The target is a Roadblock/LC7 domain-containing protein from Rhodobacterales: MKIQDHLDQLRKSSFGCNLAAFGDISSGLILRSSSDRPCPRELLDSLCEDAIRCFALADRHSRPEGTESDVYGASVISFTARRSHVFARNDTETDDVVCAIIEQAQAIDPVLRAARETAEKISEDST

Our starting binder is an antibody Fv: VH: QVQLQESGGGLVQPRGSLKLSCAASGFNFRIKSMNWVRQAPGKGLEWVARIDNIFLDSATYYADSVRDRFTISRDDSQSMLYLQMNNLKTEDTGIYYCVREAPRIGFSYWGQGTTLTVSS VL: DIQLTQSPSSLAVSAGEKVTMNCKSSQNLFRPGVLLNNLAWYRQKPGQSPKLLIYWADIRRSGVPDRFTGSGSGTDFTLTISSVQAEDLAVYYCKQSYSQPTFGGGTKLEIK

Modelled complex:
């Protein structure tokens, strides 16, 4: 299954989700996106930069020594006045990110879980 | 578990050629950018080349010291990374590491290295 | 190319002592878009491949003991080992990825 299909599924199956995207943290670029409207490259690049900042903050503060590099740092949520940005990765050793933008006041937990599952599916796609 | 295994090193005369291979497993290779890093005997580390993933059109980048002599390539169907080295010089002698980046600034997965010796 | 200068080139200390080593960049490594410095630290034990210790100048990789601390910004960066262990015998390298990656010349740490 192509990365695009996974992103389309995430966006369409997530209530209030306007954008799903897959990015490469190591290059700082969004590689694929699913949106109900065209997205400028500058917007997608800014989204990837936001993910990098959010994950760096999480990495600094979230893990005791000896804890597995896994679940607790794998997802972050950022809020604006009108939208929530969900960023999911498999773990801190992953350079992939799945992003989702949802309307404010929507249930975030289902989208967070779906974004994590999407990140896992993309990670396993050709293995 | 991420694994990177280099092969193809050996003894080569100056101006000769050699192709290094790196077999990758334990991750989705085609969506990762890959690098070669080398280390001359008793010296420090030198980045050699990078090849981006297929979604970035597998773009290639080279250190000035190897530009036009070395070619990095990948075979995503076999999860293989290659380094074709031509017109070799004694300065190219060293251990060559296959490296996967993550996060953006970190070379976090390294192979064991394969040794190239360029000697007359 | 961005040059990284490490100092000292080598040092020897007794176990339990504090060690500080420096990395100076010829250019500012701060990226305003992410508000982070694109500098990493690696440890290479004798006969082994390098291993990533610190990324974004001050974030420890998972599994790295908290005695290792990265600090600094812009052009001046520091790796500190608060209480050196025998297993810390290694060469330590800084690396920048602000542009095409380059490594510092290394700092060799001996325990004695």

Let's look at the site. The heavy chain, HC, meets the acidic stretch from Glu93 to Asp96, a hydrophobic patch around Leu31, and the target's C-terminal end. The light chain, LC, lies along the helix running through Glu49 and Arg60.

Antibody residues carry HC or LC and are numbered sequentially along each chain; all others are the target's. Every structure and outcome you'll see is a computed prediction, with no laboratory measurement behind it. Each trial builds on the best design so far, which we'll call the reference.

## Trial 1: HC Asn28 and LC Asp58

The variant with HC Asn28 to Leu and LC Asp58 to Phe shows a large loss in predicted affinity. In the reference, HC Asn28 in CDR-H1 hydrogen-bonds to Ser126 and the Ile122 backbone, while LC Asp58 in CDR-L2 forms a salt bridge with Arg60. Neither nonpolar replacement can do that, and the complex can no longer be modelled reliably. Either substitution could be responsible.

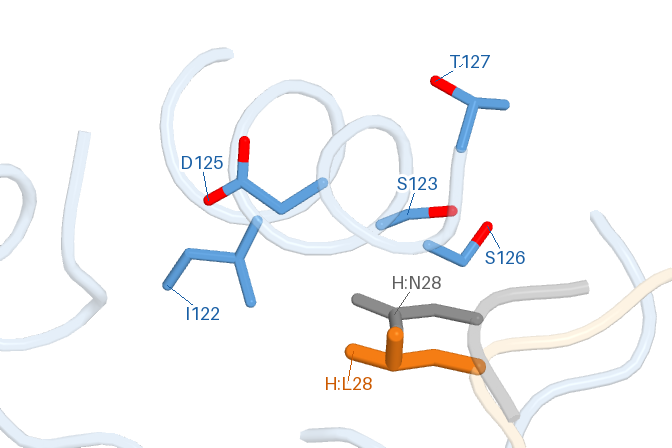
HC Asn28 to Leu near Ile122, Ser123 and Ser126, with the old side chain gray, the new one orange and the target's residues blue. Here and below, any dashes link polar atoms that lie close in one sampled model; the text goes by what most predictions agree on, which may be fewer bonds.

## Trial 2: LC Gly33

Following LC Gly33 to Leu, predicted binding is sharply reduced. This CDR-L1 glycine hydrogen-bonds to Arg53 through its own backbone. The variant yields no trustworthy structure, but leucine may crowd the helix or disfavor the loop shape that glycine allows.

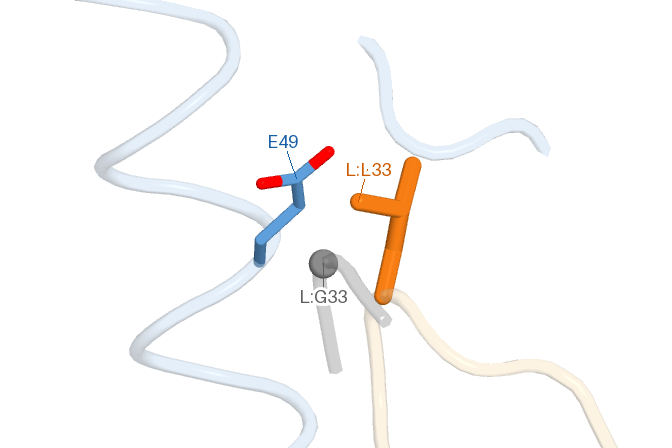
LC Gly33 to Leu, shown with Glu49.

## Trial 3: HC Arg100

The HC Arg100 to Asn form is expected to grip the target far less tightly. The arginine, in CDR-H3, hydrogen-bonds to the backbone of Glu93. Asparagine is shorter and uncharged, so it probably serves this acidic loop poorly, although its placement is too uncertain to inspect.

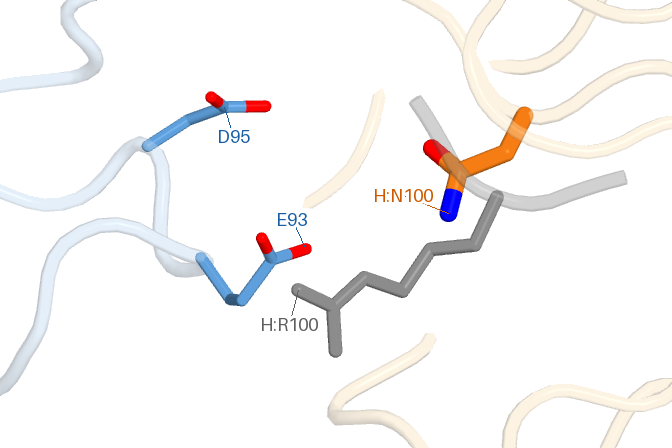
HC Arg100 to Asn, with Glu93 and Asp95.

## Trial 4: HC Glu101 and LC Arg60

Combining HC Glu101 to Leu with LC Arg60 to Lys brings a loss in computed affinity. HC position 101 only grazes the target with either side chain. LC Arg60 has a salt bridge to Glu65, whereas lysine, despite the same charge, finds no stable partner. New CDR-H3 contacts with Ser26, Glu93 and Thr94 don't compensate. The missing bridge is a plausible cause, but this pair can't establish it.

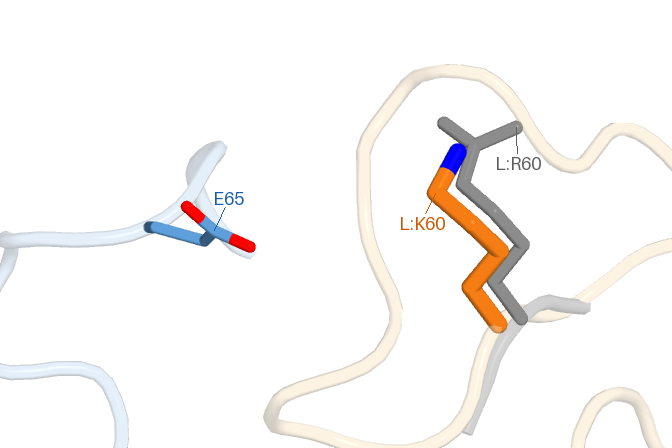
LC Arg60 to Lys, with Glu65.

## Trial 5: LC Val34

After LC Val34 to Ser, modelled binding is reduced. Valine in CDR-L1 rests against Glu49 and Ile52; serine merely brushes Ile52 and Arg53. CDR-H3 contacts also shift, and LC Arg61 stops packing against Glu93. A small polar group seems a poor cover for this part of the helix.

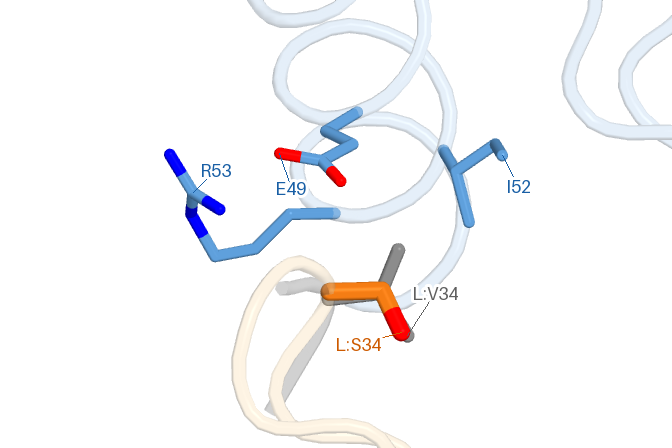
LC Val34 to Ser, facing Glu49, Ile52 and Arg53.

## Trial 6: HC Ala102 and LC Ile59

With HC Ala102 to His and LC Ile59 to Trp, the predicted grip is much weaker. The alanine lies against Asp95, and the isoleucine fits against Ala56, Asp59 and Arg60. Both replacements are bulkier, so crowding is a reasonable guess. Without a dependable structure or separate variants, we can't say where.

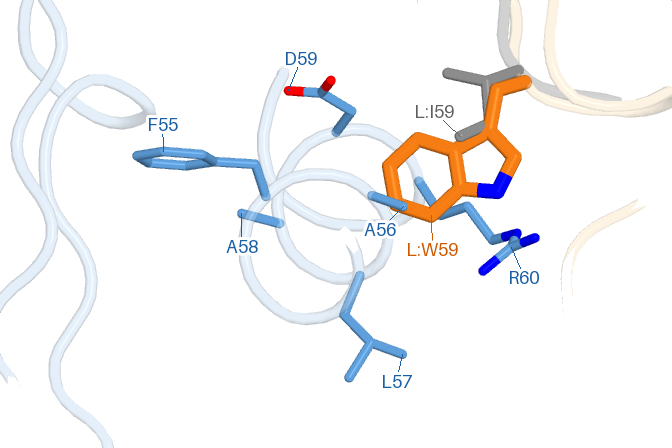
LC Ile59 to Trp beside Phe55 through Arg60, with the variant laid onto the earlier design's pose.

## Trial 7: HC Phe27

The HC Phe27 to Gln variant loses predicted affinity. Phenylalanine hardly reaches Thr127, while glutamine gains a hydrogen bond to Ser123, so the contacts don't explain the result. Perhaps the ring supports CDR-H1 from within.

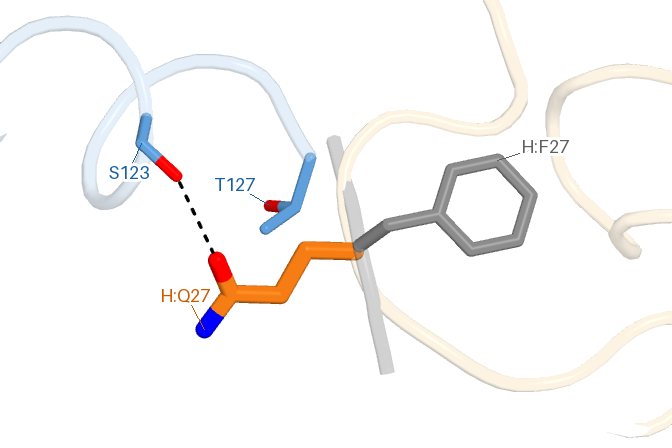
HC Phe27 to Gln, with Ser123 and Thr127.

## Trial 8: HC Leu56 and LC Leu36

Following HC Leu56 to Asn and LC Leu36 to Phe, computed binding is greatly reduced. HC Leu56 in CDR-H2 covers Leu29 and Leu31, and LC Leu36 sits against Ala56. Asparagine brings polarity to a greasy patch, and phenylalanine adds bulk beside the helix. Either might explain why no convincing complex emerges. Our reference is still the starting design.

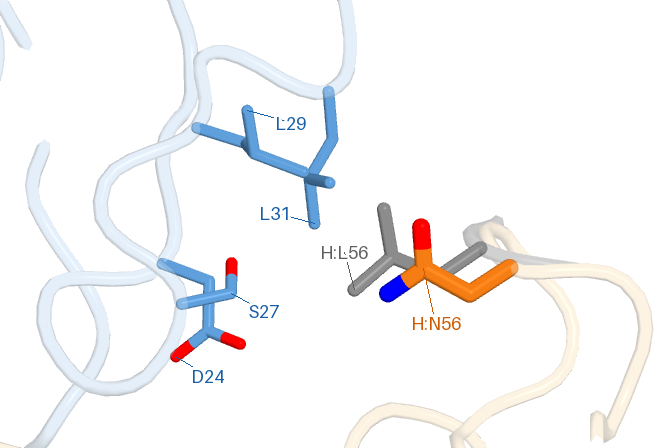
HC Leu56 to Asn, with Asp24, Ser27, Leu29 and Leu31.

## Trial 9: HC Asn53

The HC Asn53 to Arg form is predicted to grip the target more tightly. Asparagine in CDR-H2 only skims Asp24 and Leu31. Arginine forms salt bridges with Asp24 and Asp96 and packs against Asp95, so its reach and positive charge appear well matched to this acidic cluster.

Notice the rearrangement around it. HC Lys32 gives up its bridges to Asp95 and Asp96, HC Phe55 gains contact with Phe22, and HC Asn28 shifts its backbone partner from Ile122 to Ser123. This variant becomes the reference.

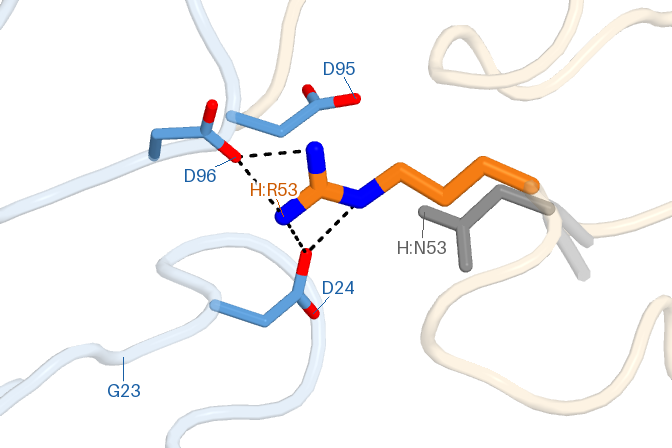
HC Asn53 to Arg near Asp24, Asp95 and Asp96, with the old binder laid onto the new pose.

## Trial 10: HC Arg30 and HC Asp52

The variant pairing HC Arg30 to Leu with HC Asp52 to Ser gains predicted affinity. Leucine keeps arginine's packing against Thr127 but drops its hydrogen bond to the Ser126 backbone. HC position 52 has no lasting target contact before or after, while HC Lys32 regains its bridge to Asp95. Removing a negative charge near an acidic surface may help, though we can't divide the credit. We carry both substitutions forward.

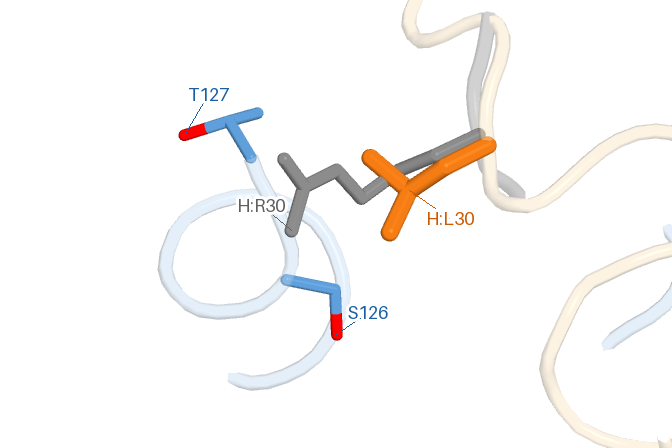
HC Arg30 to Leu, with Ser126 and Thr127.

## Trial 11: HC Pro103

Following HC Pro103 to Gly, modelled binding is enhanced. Proline in CDR-H3 leans on Ser26, Thr94 and Asp95; glycine instead hydrogen-bonds to Asp95 through its backbone. It offers flexibility and an amide hydrogen that proline lacks, which may explain the gain.

HC Arg53 adds a hydrogen bond to the Asp95 backbone, and HC Leu56 replaces HC Phe55 against Leu31. The HC Lys32 bridge and HC Arg104's packing against Ile52 are lost. This is our new reference.

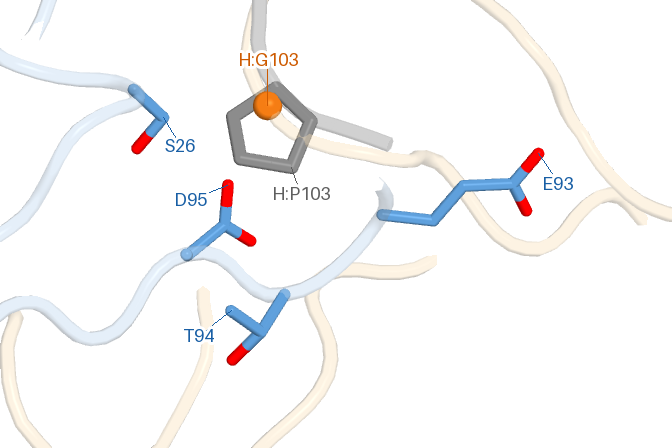
HC Pro103 to Gly, with Ser26, Glu93, Thr94 and Asp95.

## Trial 12: HC Glu101

The HC Glu101 to Trp form is expected to grip about as tightly as the reference. Glutamate makes only glancing contact with Ser26, and tryptophan does little more with Ser26 and Asp95. Some packing by HC Leu56 and HC Arg104 disappears. The position seems peripheral, and we keep glutamate.

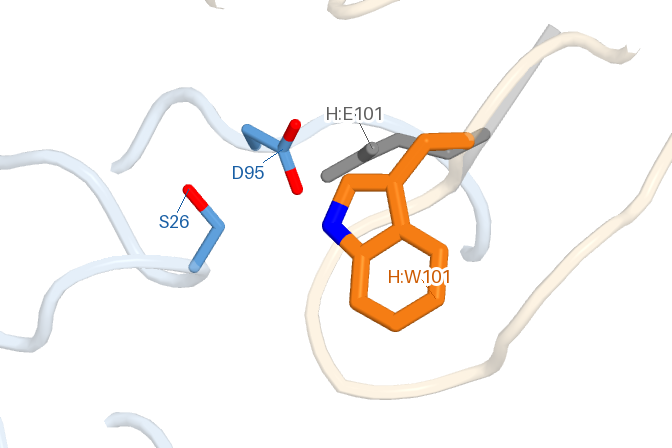
HC Glu101 to Trp, with Ser26 and Asp95.

## Trial 13: HC Ile31 and HC Ala102

Together, HC Ile31 to Leu and HC Ala102 to Ser leave predicted affinity essentially unchanged. Leucine settles against Ser123, which isoleucine only grazes. Serine keeps alanine's packing against Glu93 and adds a hydrogen bond to that residue's backbone. But HC Asn28, HC Leu30 and HC Leu56 lose contacts, so the effects may cancel. The reference stands.

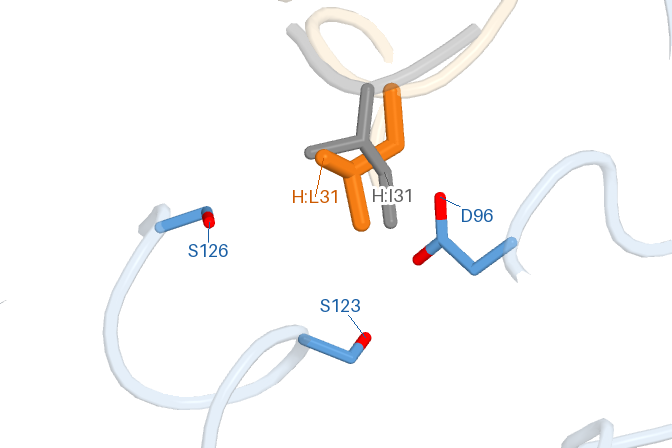
HC Ile31 to Leu, with Asp96, Ser123 and Ser126.

## Trial 14: HC Ile105

After HC Ile105 to Tyr, computed binding is about the same. This CDR-H3 position trades packing against Glu93 for a hydrogen bond to the Thr92 backbone, while HC Arg53 and HC Arg104 lose hydrogen bonds to the backbones of Asp95 and Ser26, respectively. It looks like an even exchange, and we keep isoleucine.

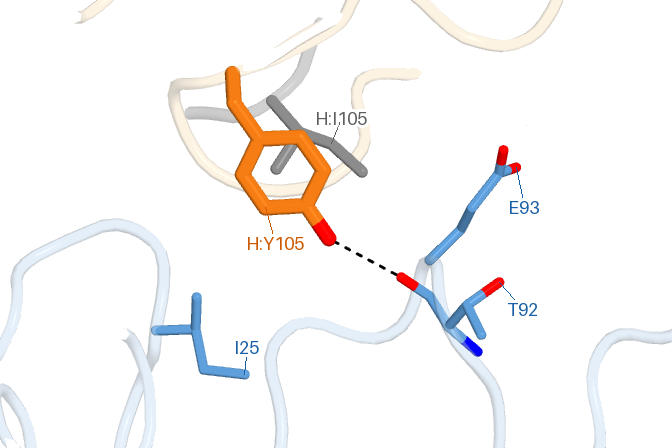
HC Ile105 to Tyr, with Ile25, Thr92 and Glu93.

## What this target wants

The best design overall carries HC Arg30 to Leu, HC Asp52 to Ser, HC Asn53 to Arg and HC Pro103 to Gly. Its predicted binding is far better than the start's, and its interface is modelled with confidence.

Here is its sequence: VH: QVQLQESGGGLVQPRGSLKLSCAASGFNFLIKSMNWVRQAPGKGLEWVARISRIFLDSATYYADSVRDRFTISRDDSQSMLYLQMNNLKTEDTGIYYCVREAGRIGFSYWGQGTTLTVSS VL: DIQLTQSPSSLAVSAGEKVTMNCKSSQNLFRPGVLLNNLAWYRQKPGQSPKLLIYWADIRRSGVPDRFTGSGSGTDFTLTISSVQAEDLAVYYCKQSYSQPTFGGGTKLEIK

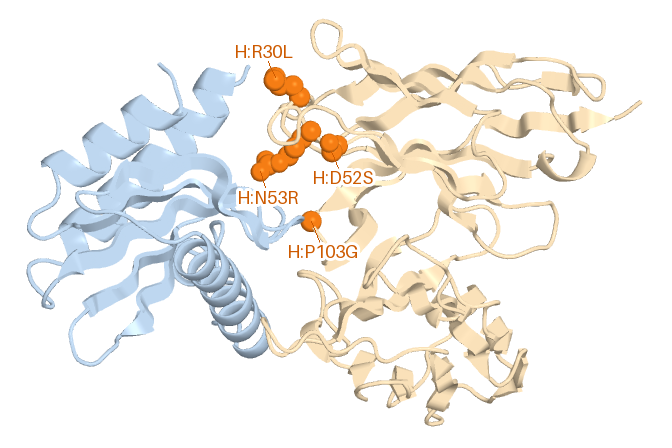
The final complex, with the target pale blue, the binder pale orange and side chains that differ from the start as orange spheres.

At the acidic cluster of Asp24, Asp95 and Asp96, the predictions favor a long, positive side chain at HC 53 and glycine's available backbone at HC 103. They favor keeping HC Arg100 over asparagine, and HC Phe27 over glutamine. Hydrophobic HC Phe55 and HC Leu56 cover Ile3, Phe22 and Leu31, while polar HC Asn28 and nonpolar HC Leu30 meet the C-terminal end.

Along the helix, the predictions favor the original light chain: glycine at LC 33, aliphatic side chains at LC 34, 36 and 59, and LC Asp58 opposite Arg60. Nearby, LC Arg61 pairs with Glu93. Some of these preferences rest on paired substitutions or on contacts alone.

The patterns to avoid appear to be extra bulk against the helix, polar replacements for hydrophobic packing, and the removal of a salt bridge with nothing in its place. And an added hydrogen bond is no guarantee of better predicted binding, so always check what changes around it.